The starting design was a nanobody, a single antibody domain, modelled against a HAD-superfamily hydrolase from Halodesulfurarchaeum.

Target sequence: MHVVFDMDGVLLDSQAELGWLDRALDETLQAFDIEPTPERRELLYPPNLRNFEQAAKDLGVPPAELWPVRHRHYVQEKERALKTGQIVPFPDIQQVHTLAQEHPVSIISNSPESIVETFVAVADLDAVVAHWIGRGDDLETIERMKPDPAFYEDLVDRAGPDEYVYVGDTSSDALFAQRTGMDFVHLDRSGGQVSSLAGAIELIRGGN

Starting nanobody: EVQLVESGGGLVQAGGSLRLSCVASGITKLSNALAWYRQPPGNERDWVATIIRDDTDYADSVKGRFTVSRDNAKNTLYLQMNSLEPEDTATYYCWDHALNIWGQGTLVTVSS

Modelled complex:
């Protein structure tokens, strides 16, 4: 059994502080001399291709010009938040080391792959996580984001056929697991039946 | 139990240098991501520098004057502080990112 984790909200407490996100979106708007407002930030996040093209139209900026700036500031501010401890791994992150002794472990995230790579380094997971996959840098690559099965297909191409279980925290994660045929473990850090990695691991062991 | 212990703080005149050490105990291997923070008297804690493996990053106020480094054989993180200014006066803390643990701090006082 190969265990696949979402990063944000599962391994990384990226929602504990959102000042980095606001800065990234404000810097993006300011680069085009557009006054930042909460409504304009919402146009830029979360991205999907259709919403982003409409947001670019509403802002009067070509999508091909807007996306590289938005992507650069998003990566810069999220990486800074990681490096400075504004966002940190959840306290139980070390349970991934224990699980990796028993099962192959991978990460699939809609965050930029460079951010996933930085997270793996800061969480000391690089020796125990077999594969990590994040989104690409170019606007066209956002169509491959979950719940699209593309990242799962990439993982299977690298790791081979296996019984996969996906650990995620959102309804979009549940939809991703449904579309890919992975078993799903819902981890809800805010409370519920499974609220920790230890609880998720217990279900994985019991469901074998 | 993992502990971080800072040392090397003290009183130094402006323009001087100090080298701070942070020794990790209760661990067999130093974490990839380590950082220095400082808390000036009566102020909030500020980020100073981070090292991830060998990649370093610095706050603008210390860039070019401070150098973070690591010695994995000694489980030790260092902060070399050169061209010290009175504004560098603070309690300096090391932080382990993966374990989310802090040292007790070491006081640096820079006199004019």
């Amino acid at each position: 059994m190969h265990v696949v984790f979402d990063m944000d909200g599962v391994l990384l407490d990226s929602q504990a502080e959102l000042g980095w996100l606001d800065r990234a979106l404000d810097e993006t708007l300011q680069a085009f001399d557009i006054e930042p407002t909460p409504e304009r930030r919402e146009l830029l996040y979360p991205p999907n291709l259709r919403n982003f093209e409409q947001a670019a139209k509403d802002l009067g900026v070509p999508p091909a010009e807007l996306w590289p700036v938005r992507h650069r500031h998003y990566v810069q501010e999220k990486e800074r938040a990681l490096k400075t401890g504004q966002i940190v791994p959840f306290p139980d992150i070390q349970q991934v080391h224990t699980l990796a002794q028993e099962h192959p472990v991978s990460i699939i995230s809609n965050s930029p792959e460079s951010i996933v790579e930085t997270f793996v380094a800061v969480a000391d997971l690089d020796a125990v996580v077999a594969h990590w996959i994040g989104r690409g840098d170019d606007l066209e690559t956002i169509e491959r984001m979950k719940p699209d099965p593309a990242f799962y297909e990439d993982l299977v191409d690298r790791a081979g056929p296996d019984e996969y279980v996906y650990v995620g925290d959102t309804s979009s994660d549940a939809l991703f697991a449904q579309r890919t045929g992975m078993d799903f473990v819902h981890l809800d850090r805010s409370g519920g039946q499974v609220s920790s990695l230890a609880g998720a691991i217990e279900l994985i062991r019991g469901g074998n | 139990e993992v502990q971080l212990v800072e040392s090397g703080g003290g009183l130094v005149q402006a323009g001087g240098s100090l080298r701070l050490s942070c020794v990790a105990s209760g661990i067999t291997k130093l974490s990839n991501a380590l950082a220095w923070y400082r808390q000036p008297p009566g102020n909030e804690r500020d980020w100073v520098a981070t090292i991830i493996r060998d990649d370093t990053d610095y706050a603008d106020s210390v860039k070019g004057r401070f150098t973070v480094s690591r010695d994995n054989a000694k489980n030790t993180l260092y902060l070399q502080m050169n061209s010290l200014e009175p504004e560098d006066t603070a309690t300096y803390y090391c932080w382990d990112h993966a374990l989310n643990i802090w040292g007790q701090g070491t006081l640096v006082t820079v006199s004019s």

Residues are numbered sequentially along each chain, without an antibody numbering scheme. Nothing here was tested at the bench: all structures and effects on binding are computed predictions.

The nanobody sat across two stretches of the target, each where a helix gives way to a loop. One, around Lys83, met the binder's CDR2 loop and framework residues Tyr37 and Trp47. The other, from Ala121 to Asp126, met CDR1 and Arg53 of CDR2. The binder's CDR3 reached both.

## Round 1: D57N and H97N

The way I see the prediction, D57N with H97N was a large loss for binding. The model could no longer place the binder with confidence.

In CDR2, Asp57 had formed a salt bridge with the target's Lys83. In CDR3, His97 had hydrogen-bonded to the backbone of target Leu82 and rested against Val88 and Val122. Asparagine removes the charge from one position and the ring from the other, and either could have mattered. Both changes were dropped.

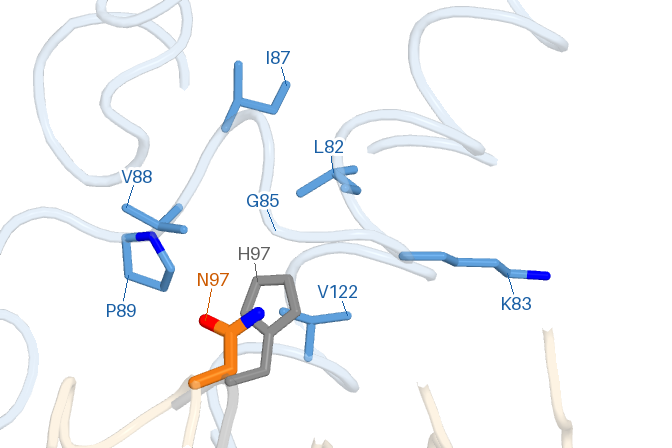
H97N near target Leu82, Val88 and Val122, with the old side chain in gray, the new one in orange and target residues in blue. Dashes in these pictures mark polar contacts in a single prediction; a bond that most other predictions lack is treated as absent in the text.

## Round 2: A33V

Introducing A33V brought a steep decline in predicted binding. Ala33, in CDR1, had nestled against the target's Val122, but the valine variant found no dependable pose. A greasier side chain can look attractive beside a hydrophobic partner, yet this spot probably lacked room for two extra methyl groups. Alanine stayed.

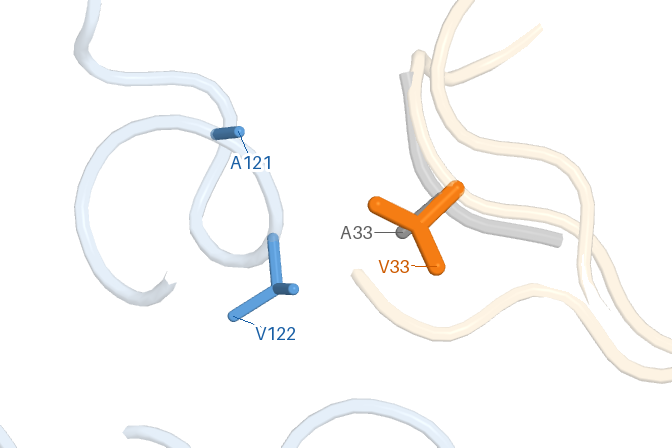
A33V beside target Ala121 and Val122.

## Round 3: R53G

Bearing R53G, the binder was predicted to bind far less strongly. Arg53 had done two jobs, lying against the target's Ala121 and forming a salt bridge with Asp126. Glycine has no side chain for either and can also loosen a loop, which may explain why the binder's placement became uncertain. The change was discarded.

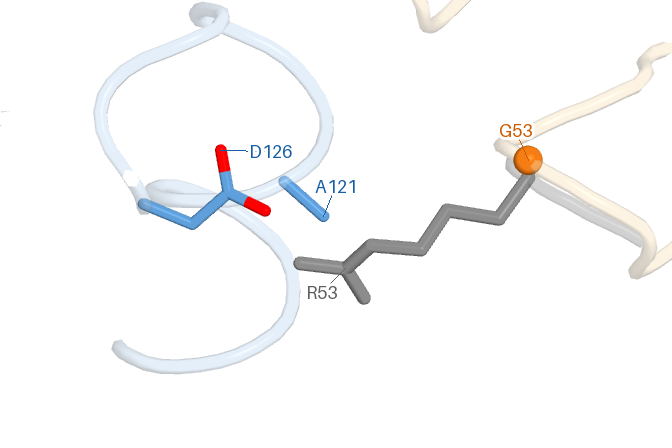
R53G beside target Ala121 and Asp126.

## Round 4: T50N and N100S

The T50N and N100S variant was a drop, expected to bind the target worse. Thr50, in CDR2, had touched the target's Lys83 and hydrogen-bonded to its backbone, while Asn100, in CDR3, had no lasting contact. The variant yielded no reliable pose. I suspect position 50, since asparagine has a different reach and lacks threonine's methyl group, but the changes were not tested separately.

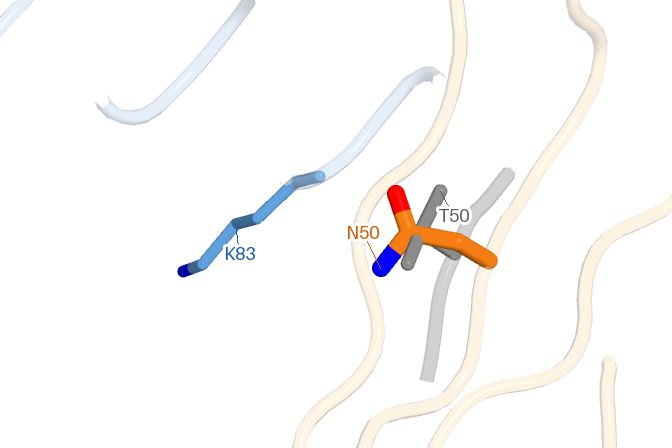
T50N next to target Lys83.

## Round 5: R53Y

The model's verdict on R53Y was improved binding. Tyrosine kept the contact with the target's Ala121 and replaced the salt bridge to Asp126 with a hydrogen bond, also leaning against that aspartate. A positive charge was apparently optional here, given a side chain long enough to cover the alanine and donate a hydrogen bond. This became the best design so far.

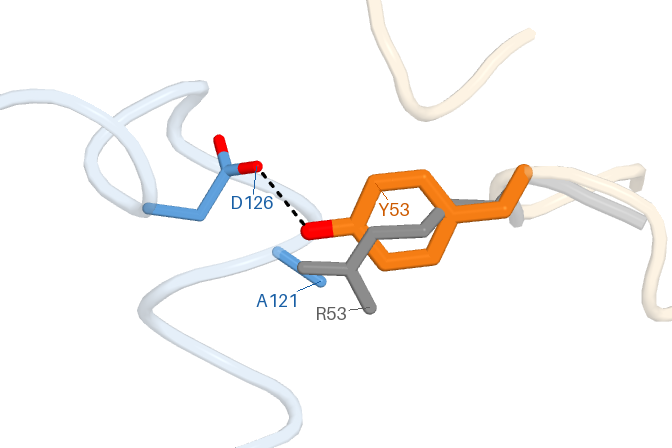
R53Y with target Ala121 and Asp126.

## Round 6: H97F and N100G

Under H97F and N100G, the modelled interface became stronger. Phe97 gave up histidine's hydrogen bond to the target's Leu82 and its contact with Val88, settling against Lys83, Gly85 and Val122. Nearby, the binder's Trp95 lost touch with target Gly85 and Val88, while the backbone of binder Ala98 gained a hydrogen bond to target Gln94.

A nonpolar ring plausibly suits a surface made of a valine and a lysine's hydrocarbon stem. Gly100, like the asparagine before it, had no persistent contact, but it may have helped CDR3 shift, so the credit belongs to the pair. Both were carried forward.

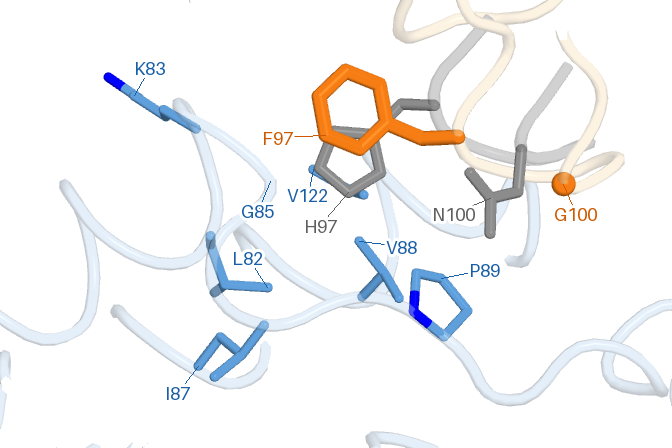
H97F and N100G, with target residues including Lys83, Gly85, Val88 and Val122.

## Round 7: Y53L and A98L

As I read the model, Y53L with A98L was a loss for binding. Leu53 only grazed the target's Asp126, losing tyrosine's hydrogen bond and its contact with Ala121. In CDR3, Leu98 still touched target Gln94, Ala123 and Asp124, but the backbone hydrogen bond to Gln94 was gone.

The binder's Ser31 also lost its hydrogen bond to target Asp124. New contacts from binder Ile52 and Asp57 apparently did not make up for these losses, and neither leucine was kept.

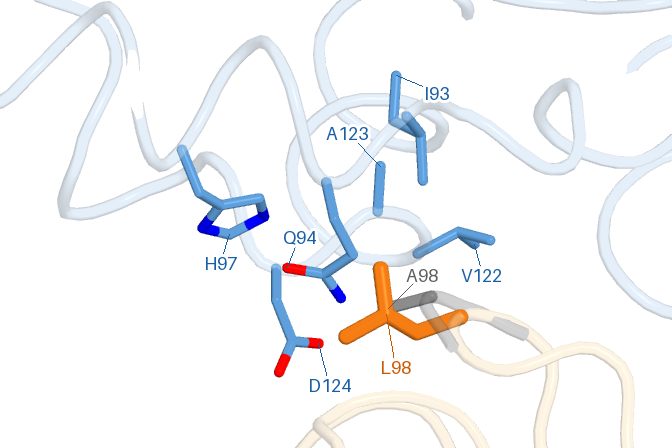
A98L among target residues including Gln94, Ala123 and Asp124.

## Round 8: A98I

With A98I alone, what came out was a sharp decline in computed binding, and no trustworthy pose. Ala98 had sat against the target's Ala123 and Asp124 with its backbone bonded to Gln94. Isoleucine branches right beside the backbone and probably crowded that close approach. Alanine remained.

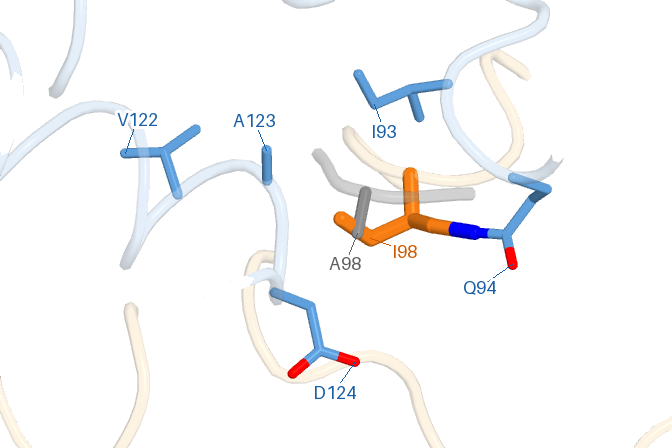
A98I near target Gln94, Ala123 and Asp124.

## Round 9: I52Q

Carrying I52Q, the binder was expected to hold the target much less strongly. Ile52, in CDR2, had lain against the target's Lys83 and Val122, linking the two stretches of the site. With glutamine, the model could not settle on a pose. A flexible, polar side chain was likely a poor substitute in this nonpolar contact, and it was rejected.

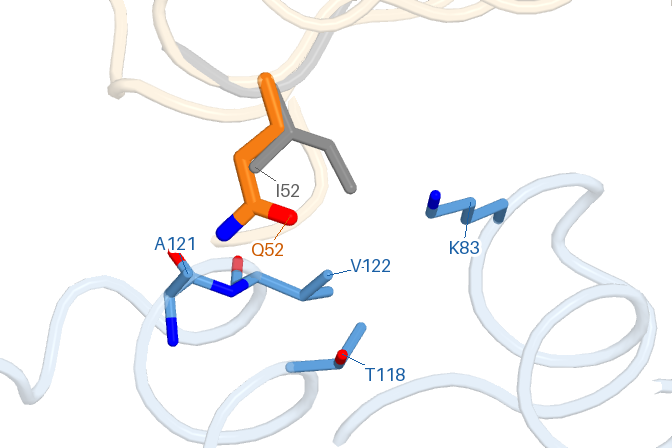
I52Q near target Lys83 and Val122, with the variant laid onto the earlier design's pose.

## Round 10: K29R

The K29R variant was a keeper, predicted to bind the target better. Lys29, in CDR1, had made no consistent contact, whereas Arg29 formed a salt bridge with the target's Asp124. The charge was the same, so the benefit probably came from geometry: arginine reaches slightly farther, and its flat tip pairs well with a carboxylate. This was now the best design so far.

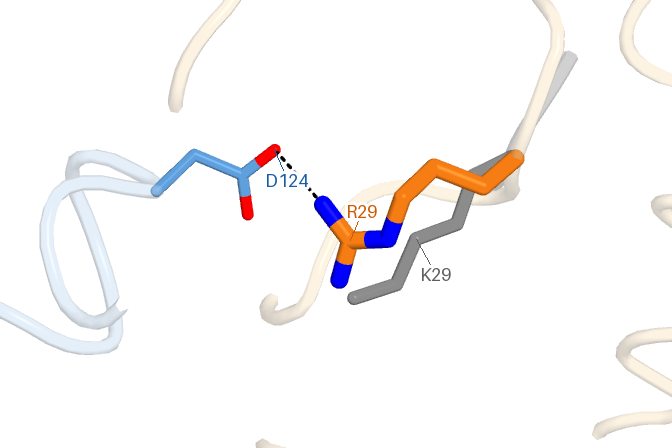
K29R beside target Asp124.

## Round 11: L99P

For L99P, the model returned impaired binding. Proline touched the target's Gln94, as this CDR3 leucine had, but the neighboring binder residue, Ala98, lost contact with target Asp124. Proline restricts the backbone and may have bent the loop away from its preferred shape. Leucine stayed.

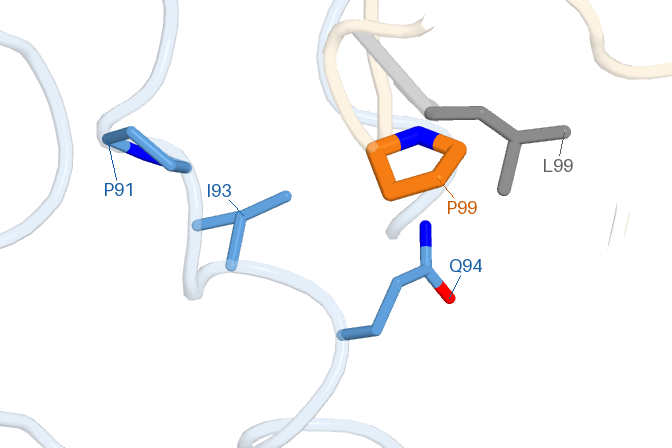
L99P near target Pro91, Ile93 and Gln94.

## Round 12: S31R and F97L

With S31R and F97L, the predicted interface became much weaker. In CDR1, Ser31 had by now only brushed the target's Asp124, and Arg31 made a salt bridge to it. Leu97 kept phenylalanine's contacts with target Lys83 and Val122 but lost Gly85. The binder's Ala98 lost both its hydrogen bond to target Gln94 and its contact with Asp124.

The smaller leucine may have supported CDR3 poorly, or a second arginine may have crowded the aspartate. An added salt bridge was no guarantee of a better design, and both changes were dropped.

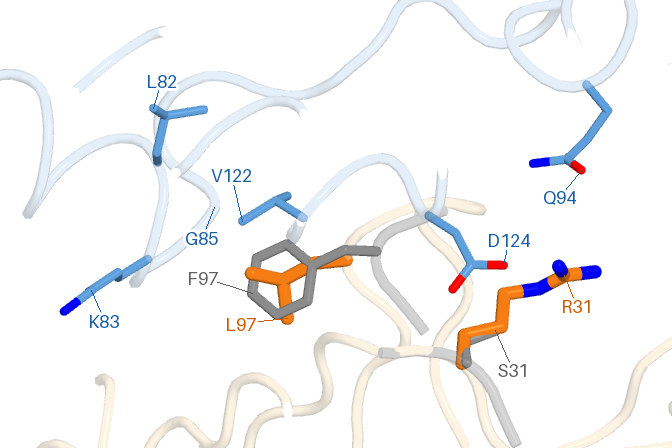
F97L and S31R, with target residues including Lys83, Gly85, Val122 and Asp124.

## Round 13: N32F and F97T

To my eye, N32F with F97T was a heavy loss for modelled binding. Asn32 had been the polar hub of CDR1, hydrogen-bonding to the target's Asp124, Asp126 and the backbone of Ala121. A phenylalanine side chain cannot make such bonds, while threonine at 97 offers much less surface than the ring it replaced. Either could account for the lack of a convincing pose, and neither was retained.

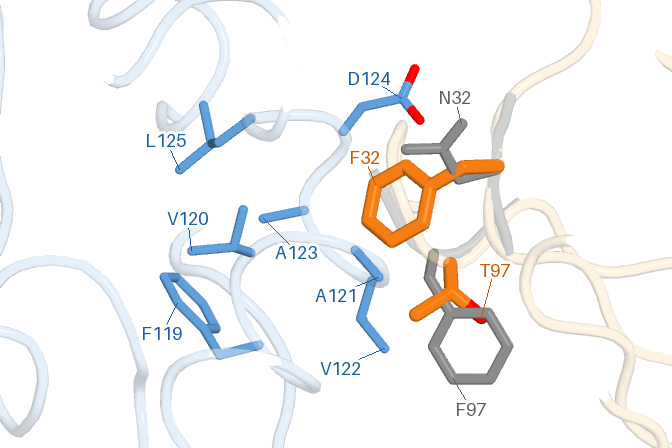
N32F and F97T, with target residues including Ala121, Val122 and Asp124, and the variant laid onto the earlier design's pose.

## Round 14: F97Y and A98N

Introducing F97Y and A98N gave a large decline in expected binding, and the pose was uncertain. Tyrosine added a hydroxyl to a ring that had fitted against the target's Lys83, Gly85 and Val122. Asparagine enlarged position 98 beside target Ala123, as leucine and isoleucine had. Crowding at 98 would fit all three results, although the hydroxyl may also have been costly. The pair was set aside.

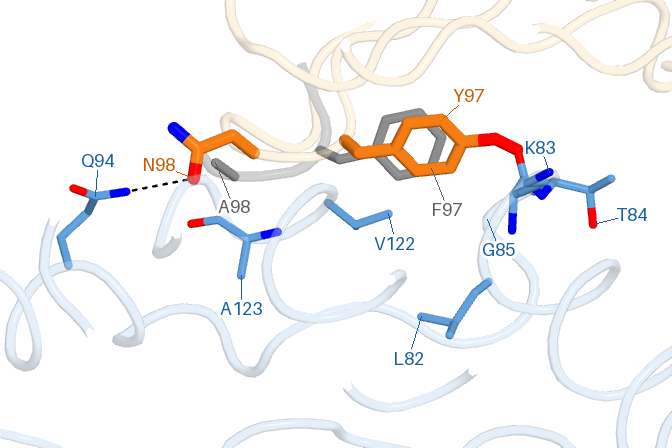
F97Y and A98N near target Lys83, Gly85, Gln94, Val122 and Ala123.

## Round 15: S31T and Y53R

Bearing S31T and Y53R, the binder was computed to bind more strongly. Thr31 made a firm contact with the target's Asp124 where serine had only skimmed it, perhaps through its extra methyl group. Arg53 restored the salt bridge to target Asp126 and kept the contact with Ala121. Elsewhere, binder Ile52 picked up target Ala121, and binder Ala98 lost target Asp124.

Tyrosine had beaten arginine in round 5, so either threonine outweighed a cost, or arginine suited the altered surroundings better. The contacts do not settle which. Both changes were kept.

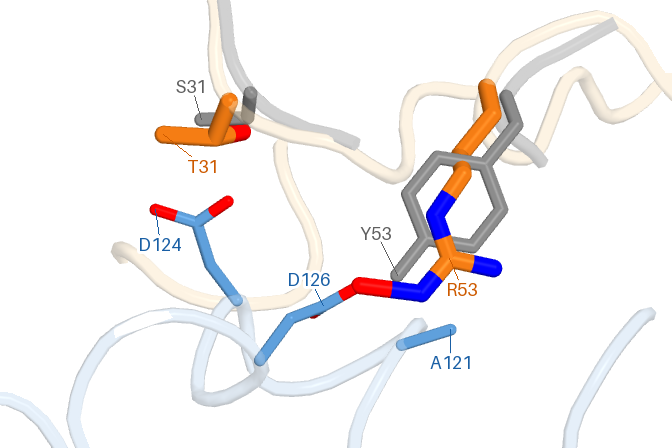
Y53R and S31T with target Ala121, Asp124 and Asp126.

## What this target wants

The design from round 15 was the best overall, with a confidently modelled interface and far better predicted binding than the start. It carried K29R, S31T, H97F and N100G, with position 53 back at arginine.

Final nanobody: EVQLVESGGGLVQAGGSLRLSCVASGITRLTNALAWYRQPPGNERDWVATIIRDDTDYADSVKGRFTVSRDNAKNTLYLQMNSLEPEDTATYYCWDFALGIWGQGTLVTVSS

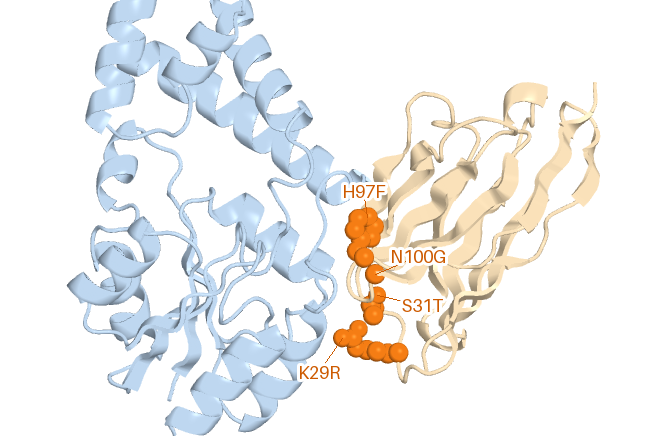
The final complex, with the target in pale blue, the binder in pale orange and side chains that differ from the start as orange spheres.

The predictions favor polar partners for the target's acidic edge. Binder Arg29, Thr31 and Asn32 gathered around Asp124, and a long hydrogen-bond donor at binder position 53, arginine or tyrosine, served Asp126.

Around target Val122, they favor a close nonpolar fit from the binder's small Ala33, Ile52 and aromatic Phe97. The binder's Thr50 and Asp57 held target Lys83, and its Tyr37 and Trp47 held Thr84, though those framework residues were never varied. Near target Gln94, the predictions favor binder Ala98 followed by Leu99.

They argue against extra bulk at binder positions 33 and 98, glutamine at 52, glycine at 53 and proline at 99. Replacing Asn32, Thr50, Asp57 or Phe97 also looks risky, though that evidence came only from paired changes.